Interviewer: The target is a biliverdin-producing heme oxygenase from Qipengyuania.

Target sequence: MGELVVDDEAAYAEFLQIQWHARVGVENWLQERQVEAMPPHQTDLIARDLAALRCALPDNPPAFAPSAGADPMGTVWVLAGSSLGNRSLLKRLKKTGTALPTAFLSDPRMVQFWQDLRPALERPHSMPDDQAVLMAAQATFAHFQQVAMNTRVIEPA

Starting binder: NDDDDDDDELERQSRKTAILAYLAGYAIYNGLFSEVIEAVEKMSNDEVLELVSDGLDPIEQKVYESIENGDDDDDDVDDDFQSLVDSILS

Predicted structure:
Amino acid sequence: MGELVVDDEAAYAEFLQIQWHARVGVENWLQERQVEAMPPHQTDLIARDLAALRCALPDNPPAFAPSAGADPMGTVWVLAGSSLGNRSLLKRLKKTGTALPTAFLSDPRMVQFWQDLRPALERPHSMPDDQAVLMAAQATFAHFQQVAMNTRVIEPA
Amino acid sequence: NDDDDDDDELERQSRKTAILAYLAGYAIYNGLFSEVIEAVEKMSNDEVLELVSDGLDPIEQKVYESIENGDDDDDDVDDDFQSLVDSILS
């Protein structure tokens, strides 16, 4: 059901590979768009964690190319907002007593960025009422979903 | 009159976006991202509003407090977060 708790190093490495594989294209796109409120880059932290797990980085991360009308603030919002759930995962992992590398999950820069960004967004209904912002957010979720599906984050039966 | 329907749908999409942004990493970690997306898409506007005000906002506040306290493990953020996900998928 929805209670799968990944207990081993392999499943955590797969999670990190999904994050890195999806975020490379997203971070590149945000850089190309020269966004005013640029979120911290996290792909180097993920790569560091994967190296500590002795895992290779996936080859050829897919490009992120949302429709021309997409406003990158929606993508910024998704990345920054996801940091809160990552903090919850960090706490879960620490309670298991597992000594895993968590530079990505523990990155305080993205949570601070979200705190600084949130007043400008007000509440989600203020900012995402702009269809261009929603378009970018939706494209970002679809990008992560496709990468996760292609990586197959499920155990064999 | 008919313009209200469009504003309601955009507001609902905005709130669903907020929910998904917050849950994305956790859902991916647990292999549940497609399931969470589908469940959130089916939520009524009332369910979305309640989830944000009663679920996500309190958890967000606890995360900020945890960071200010040096990530002490005395809080129950991960338990609250798990309960939220269970509620969405139930």

Designer: However plausible they seem, all the structures and binding effects here are predictions, not measurements.

Interviewer: The binder's Ser14, in its first helix, rests against the target's Pro124. Is serine 14 to arginine an upgrade?

Designer: Yes, a predicted upgrade, making this the best design so far. Arg14 lies against the target's Trp77, hydrogen-bonds to the Leu121 backbone and forms a salt bridge with Asp130. Its length and positive charge probably reach partners serine cannot.

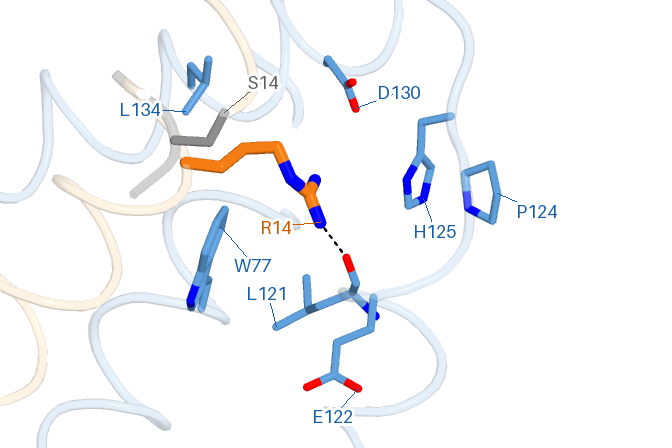
Serine 14 to arginine, with the old side chain gray, the new one orange and target residues, including Trp77, Leu121 and Asp130, blue. The close-ups each come from a single predicted structure, whose polar contacts are dashed; the description keeps to bonds found in a majority of the models.

Interviewer: The binder's Asp3 has no lasting target contact. If I introduce aspartate 3 to leucine, does binding go down?

Designer: No, predicted binding holds steady, so Asp3 stays. Leucine finds no partner either, which likely explains the indifference.

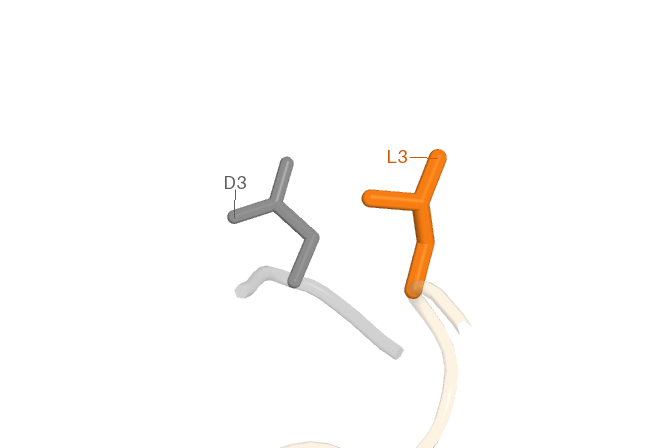
Aspartate 3 to leucine, with the old binder overlaid on the new pose and no target residue near enough to draw.

Interviewer: The binder's Ala21 nestles against the target's Val78, Gly81 and Phe141. Its Glu60, in the third helix, contacts the target's Leu84, hydrogen-bonds to Trp114 and pairs with Arg118. Do alanine 21 to asparagine and glutamate 60 to lysine together compromise binding?

Designer: Yes, they're predicted to, and neither is kept. Asn21 adds hydrogen bonds to the target's backbone at Trp77 and Ser82, while Lys60 trades Trp114 and Arg118 for a salt bridge with Glu122. Crowding or the charge reversal could be responsible; this variant can't separate them.

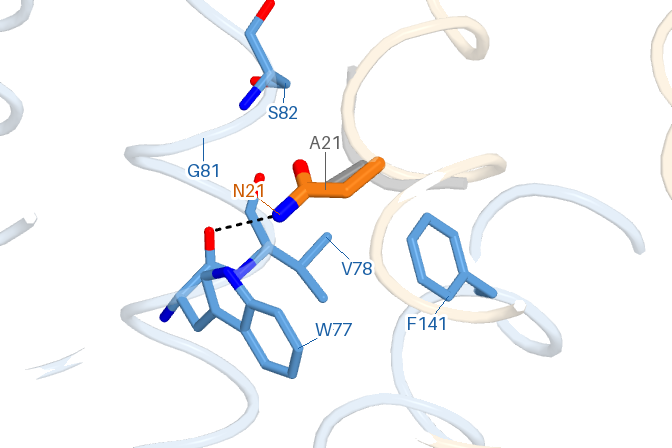
Alanine 21 to asparagine, beside the target's Trp77, Val78, Gly81, Ser82 and Phe141.

Interviewer: The binder's Tyr29 covers the target's Ala11, Tyr12, Phe15 and Leu89. Which way does tyrosine 29 to alanine shift affinity?

Designer: Sharply downward in the prediction, so it's set aside. Alanine reaches only Phe15 and Leu89. Losing the ring's broad contact probably matters, at least in this version of the binder.

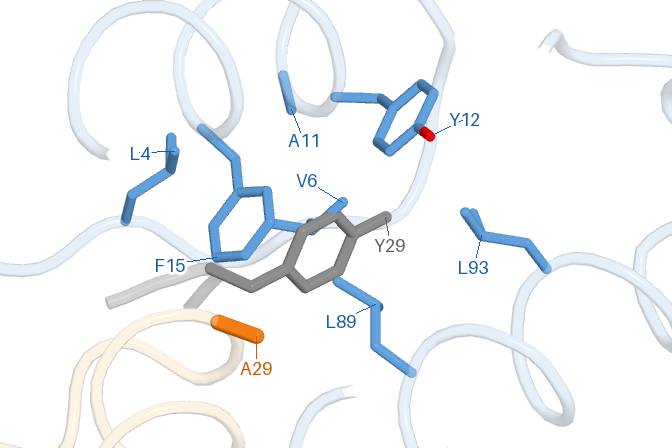
Tyrosine 29 to alanine, near the target's Ala11, Tyr12, Phe15 and Leu89.

Interviewer: The binder's Asp6 leans on the target's Met127. Is aspartate 6 to serine an upgrade?

Designer: No, it's a predicted sideways move, and Asp6 remains. Serine only grazes Met127, suggesting that contact contributes little.

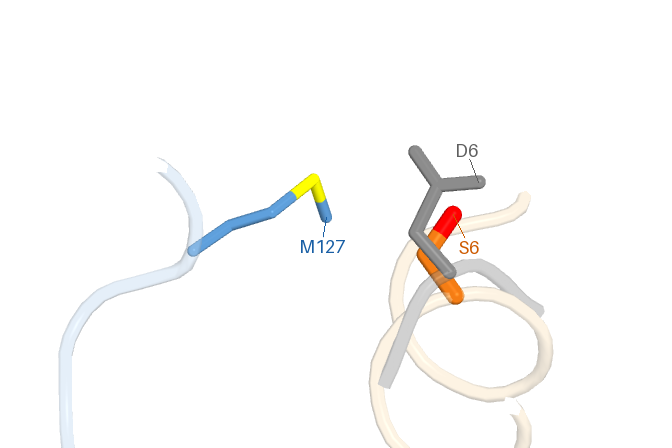
Aspartate 6 to serine, next to the target's Met127.

Interviewer: Back to the binder's Ala21, against the target's Val78, Gly81 and Phe141. With alanine 21 to proline, does binding go down?

Designer: Yes, predicted binding drops steeply, so we keep alanine. Proline touches Trp77 and has a backbone hydrogen bond with Ser82, but loses Phe141. Its ring may fit poorly here, and proline tends to distort helices.

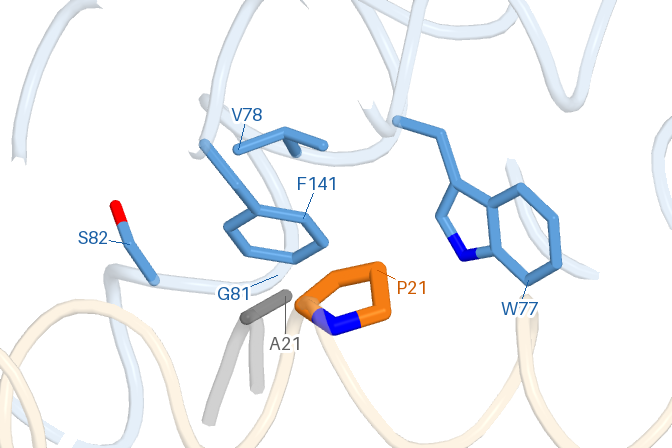
Alanine 21 to proline, among the target's Trp77, Val78, Gly81, Ser82 and Phe141.

Interviewer: At that same spot, does alanine 21 to valine compromise binding?

Designer: Yes, severely, by the prediction, so alanine stays again. Valine retains alanine's partners and adds the target's Trp77, but the binder's Arg14 loses its hold on that tryptophan. I infer that the helices sit too close for a branched side chain.

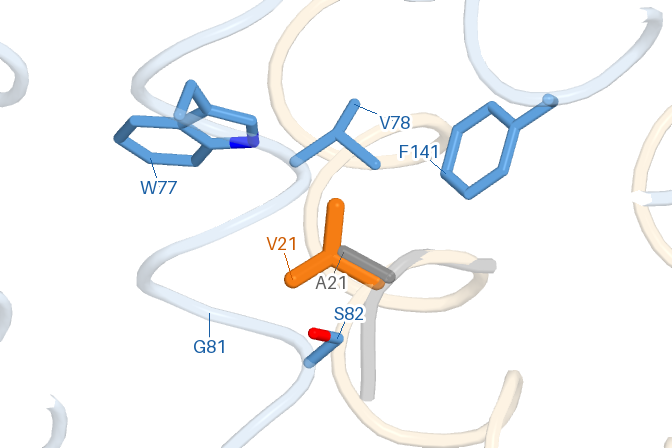
Alanine 21 to valine, facing the target's Trp77, Val78, Gly81 and Phe141.

Interviewer: The binder's Ile67, in the third helix, touches the target's Val111. Predict how isoleucine 67 to lysine shifts affinity.

Designer: Downward; affinity likely drops, and isoleucine is retained. Lysine merely brushes the target's Pro108. The binder's Tyr64 also loses the target's Trp114, and binder Asp71 its salt bridge with target Arg87. A hydrophobic side chain probably helps seat this stretch.

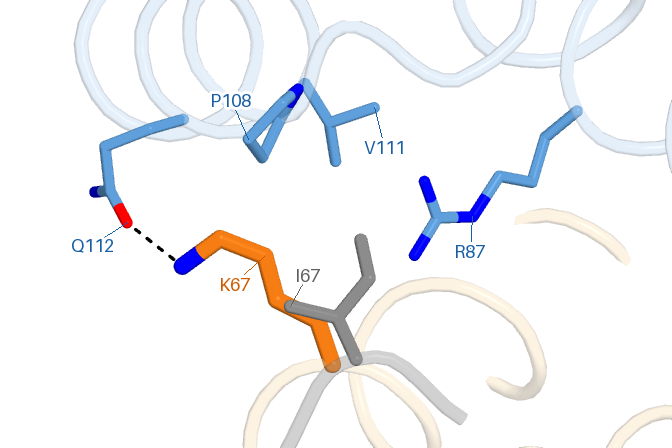
Isoleucine 67 to lysine, near the target's Arg87, Pro108 and Val111.

Interviewer: The binder's Arg14 engages the target's Trp77, Leu121 and Asp130. Is arginine 14 to valine an upgrade?

Designer: No, it's a predicted downgrade, so arginine stays. Valine still meets Trp77 but offers neither the hydrogen bond nor the salt bridge, suggesting those polar links account for much of arginine's advantage.

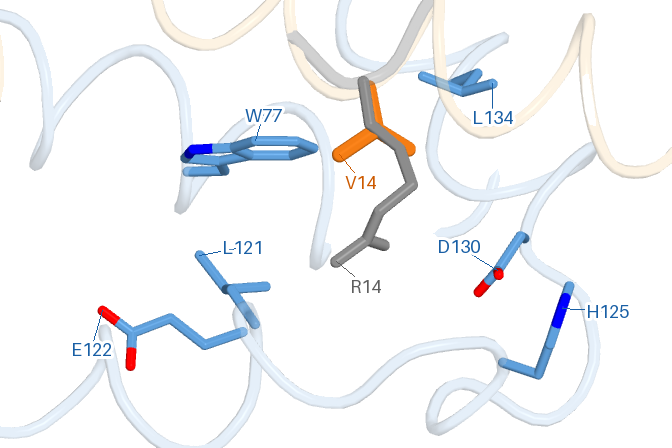
Arginine 14 to valine, with the target's Trp77, Leu121 and Asp130.

Interviewer: The binder's Ala18 skims the target's Trp77, and its Tyr29 covers the patch around the target's Phe15. Its Asp78, in the fourth helix, lies along the target's Lys91, Arg92 and Lys95, forming a salt bridge with Lys95. If I combine alanine 18 to aspartate, tyrosine 29 to alanine and aspartate 78 to leucine, does binding go down?

Designer: No, predicted binding goes up, and all three enter the best design so far. Asp18 hydrogen-bonds to the target's Trp77 and pairs with Arg118, despite the like charge of Glu122 nearby. That glutamate gains a salt bridge with the binder's Arg15. Ala29 touches only Phe15, and Leu78 rests on Arg92. Since the alanine change fared badly alone, the other changes presumably offset it, though neither can be credited individually.

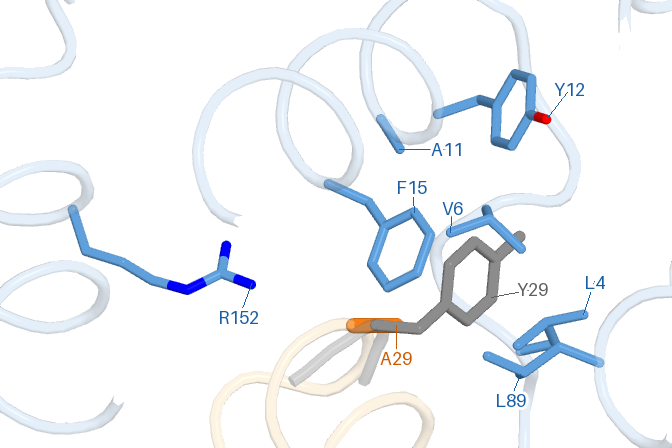
Tyrosine 29 to alanine, beside the target's Ala11, Tyr12, Phe15 and Leu89.

Interviewer: The binder's Ala21 still meets the target's Val78, Gly81 and Phe141, and its Ala29 the target's Phe15. Do alanine 21 to glutamate and alanine 29 to serine compromise binding?

Designer: Yes, the predicted loss is large, and both are dropped. No reliable bound arrangement emerges, so I can't describe new contacts. Burying a charge at position 21 is a plausible cause, but the serine may contribute.

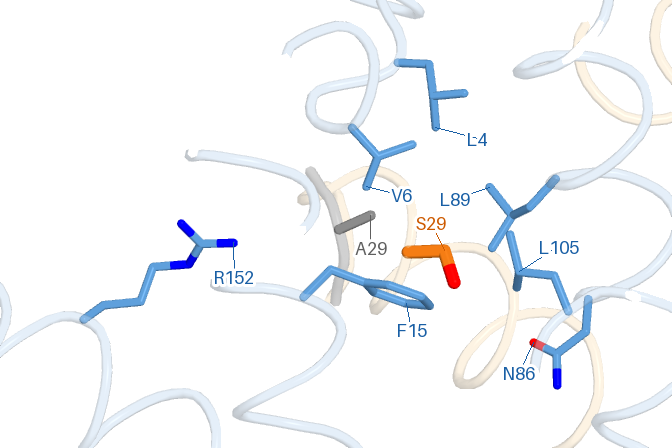
Alanine 29 to serine, with the variant overlaid on the earlier design's pose near the target's Phe15, Asn86 and Leu89.

Interviewer: Next are alanine 21 to serine, tyrosine 22 to tryptophan and alanine 27 to glycine. The binder's Ala21 has its usual partners, its Tyr22 touches the target's Leu84 and Gly85 and hydrogen-bonds to Ser88, and its Ala27 has no regular partner. Which way does affinity move?

Designer: Downward, the prediction says, so none carries forward. Ser21 preserves alanine's contacts, Trp22 keeps only Leu84, and Gly27 stays clear of the target. The lost tyrosine contacts or glycine's tendency to loosen helices might explain it, but no change is isolated.

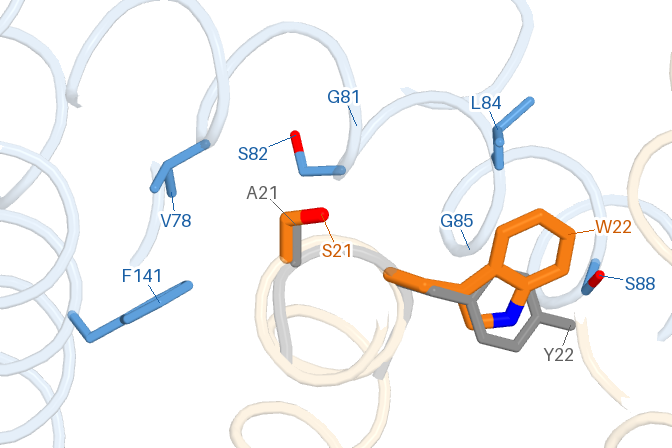
Alanine 21 to serine and tyrosine 22 to tryptophan, near the target's Gly81, Leu84, Ser88 and Phe141.

Interviewer: The binder's Leu20 presses on the target's Phe141. Is leucine 20 to glutamine an upgrade?

Designer: No, it's a major predicted downgrade, and leucine stays. Glutamine leaves Phe141 and only just reaches Leu134, while the binder's Arg15 loses its salt bridge with the target's Glu122. A polar amide is probably poor cover for that aromatic ring.

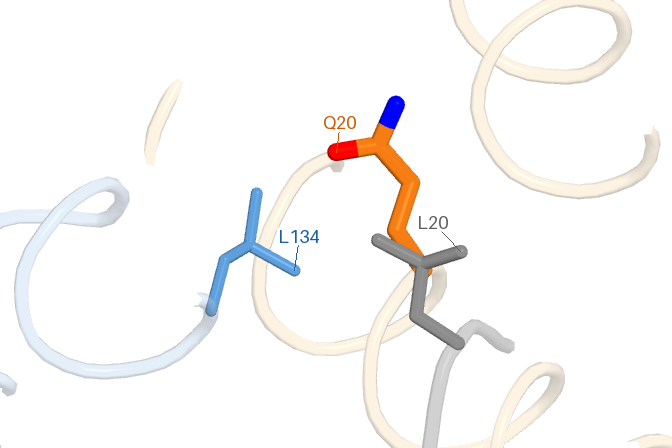
Leucine 20 to glutamine, with the old binder overlaid on the new pose beside the target's Leu134.

Interviewer: The binder's Tyr22 contacts the target's Leu84, Gly85 and Ser88, while its Gly25 hardly reaches the target's Phe15, Gln19 and Leu89. With tyrosine 22 to isoleucine and glycine 25 to asparagine, does binding go down?

Designer: No, it's predicted to rise, and this becomes the best design so far. Ile22 fits against the target's Gly81, Leu84 and Trp114. Asn25 lies on Phe15 and hydrogen-bonds to Gln19 and Asn86. Isoleucine seems suited to that hydrophobic patch, and asparagine may fill a gap with polar edges, but their shares of the gain are unknown.

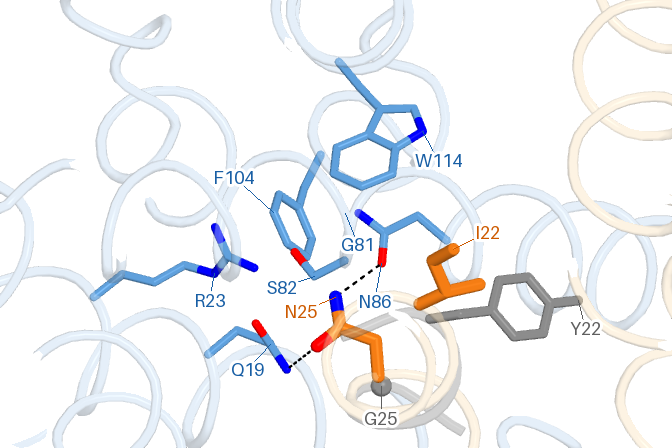
Tyrosine 22 to isoleucine and glycine 25 to asparagine, with the target's Gln19, Gly81, Asn86 and Trp114.

Interviewer: The binder's Ala24 makes no consistent contact, and its Val77 touches the target's Ser88 and Lys91. Do alanine 24 to leucine and valine 77 to isoleucine compromise binding?

Designer: No, predicted binding about matches the best design so far, so neither is adopted. Ile77 keeps valine's partners. Leu24 reaches the target's Ser82 and Phe144, but the binder's Phe33 loses Phe144, so one contact may simply replace another.

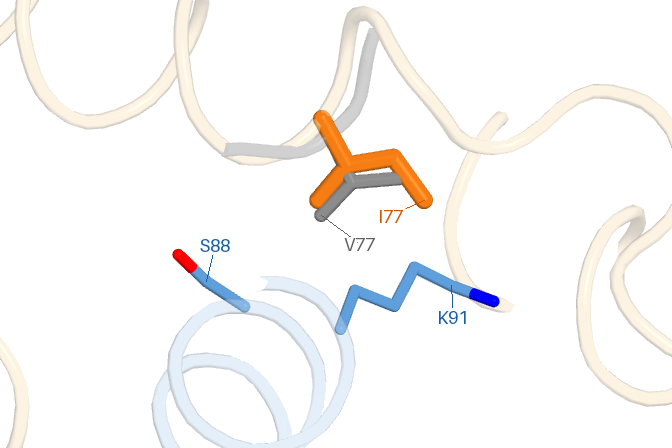
Valine 77 to isoleucine, beside the target's Ser88 and Lys91.

Interviewer: Which design comes out best overall?

Designer: The one carrying Arg14, Asp18, Ile22, Asn25, Ala29 and Leu78. It's predicted to bind far better than the start, with a confidently modelled interface.

Its sequence is: NDDDDDDDELERQRRKTDILAILANYAIANGLFSEVIEAVEKMSNDEVLELVSDGLDPIEQKVYESIENGDDDDDDVLDDFQSLVDSILS

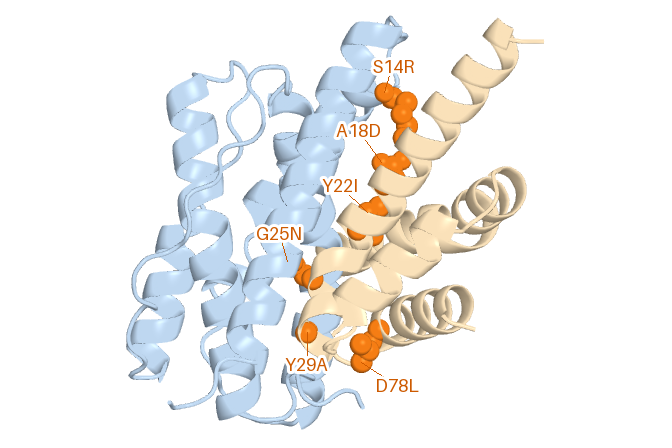
The whole final complex, with the target pale blue, the binder pale orange and side chains that differ from the start as orange spheres.

Interviewer: What does this target want from a binder?

Designer: The predictions favor a closely seated first helix, with arginine at binder position 14 reaching the target's Asp130, leucine at 20 covering Phe141, and little alanine at 21 against Gly81. On the third helix, they favor hydrophobic Ile67 against the target's Val111.

With support only from combined changes, they also favor aspartate at binder position 18 near the target's Arg118, isoleucine at 22 against Leu84 and Trp114, and asparagine at 25 bonding to Gln19 and Asn86. Leucine at 78 belongs to a favored combination too, while the changes at 3 and 6 make little difference.

They argue against proline or extra bulk at binder position 21, a polar replacement at 20, lysine at 67, and removing the ring at 29 without compensating changes elsewhere.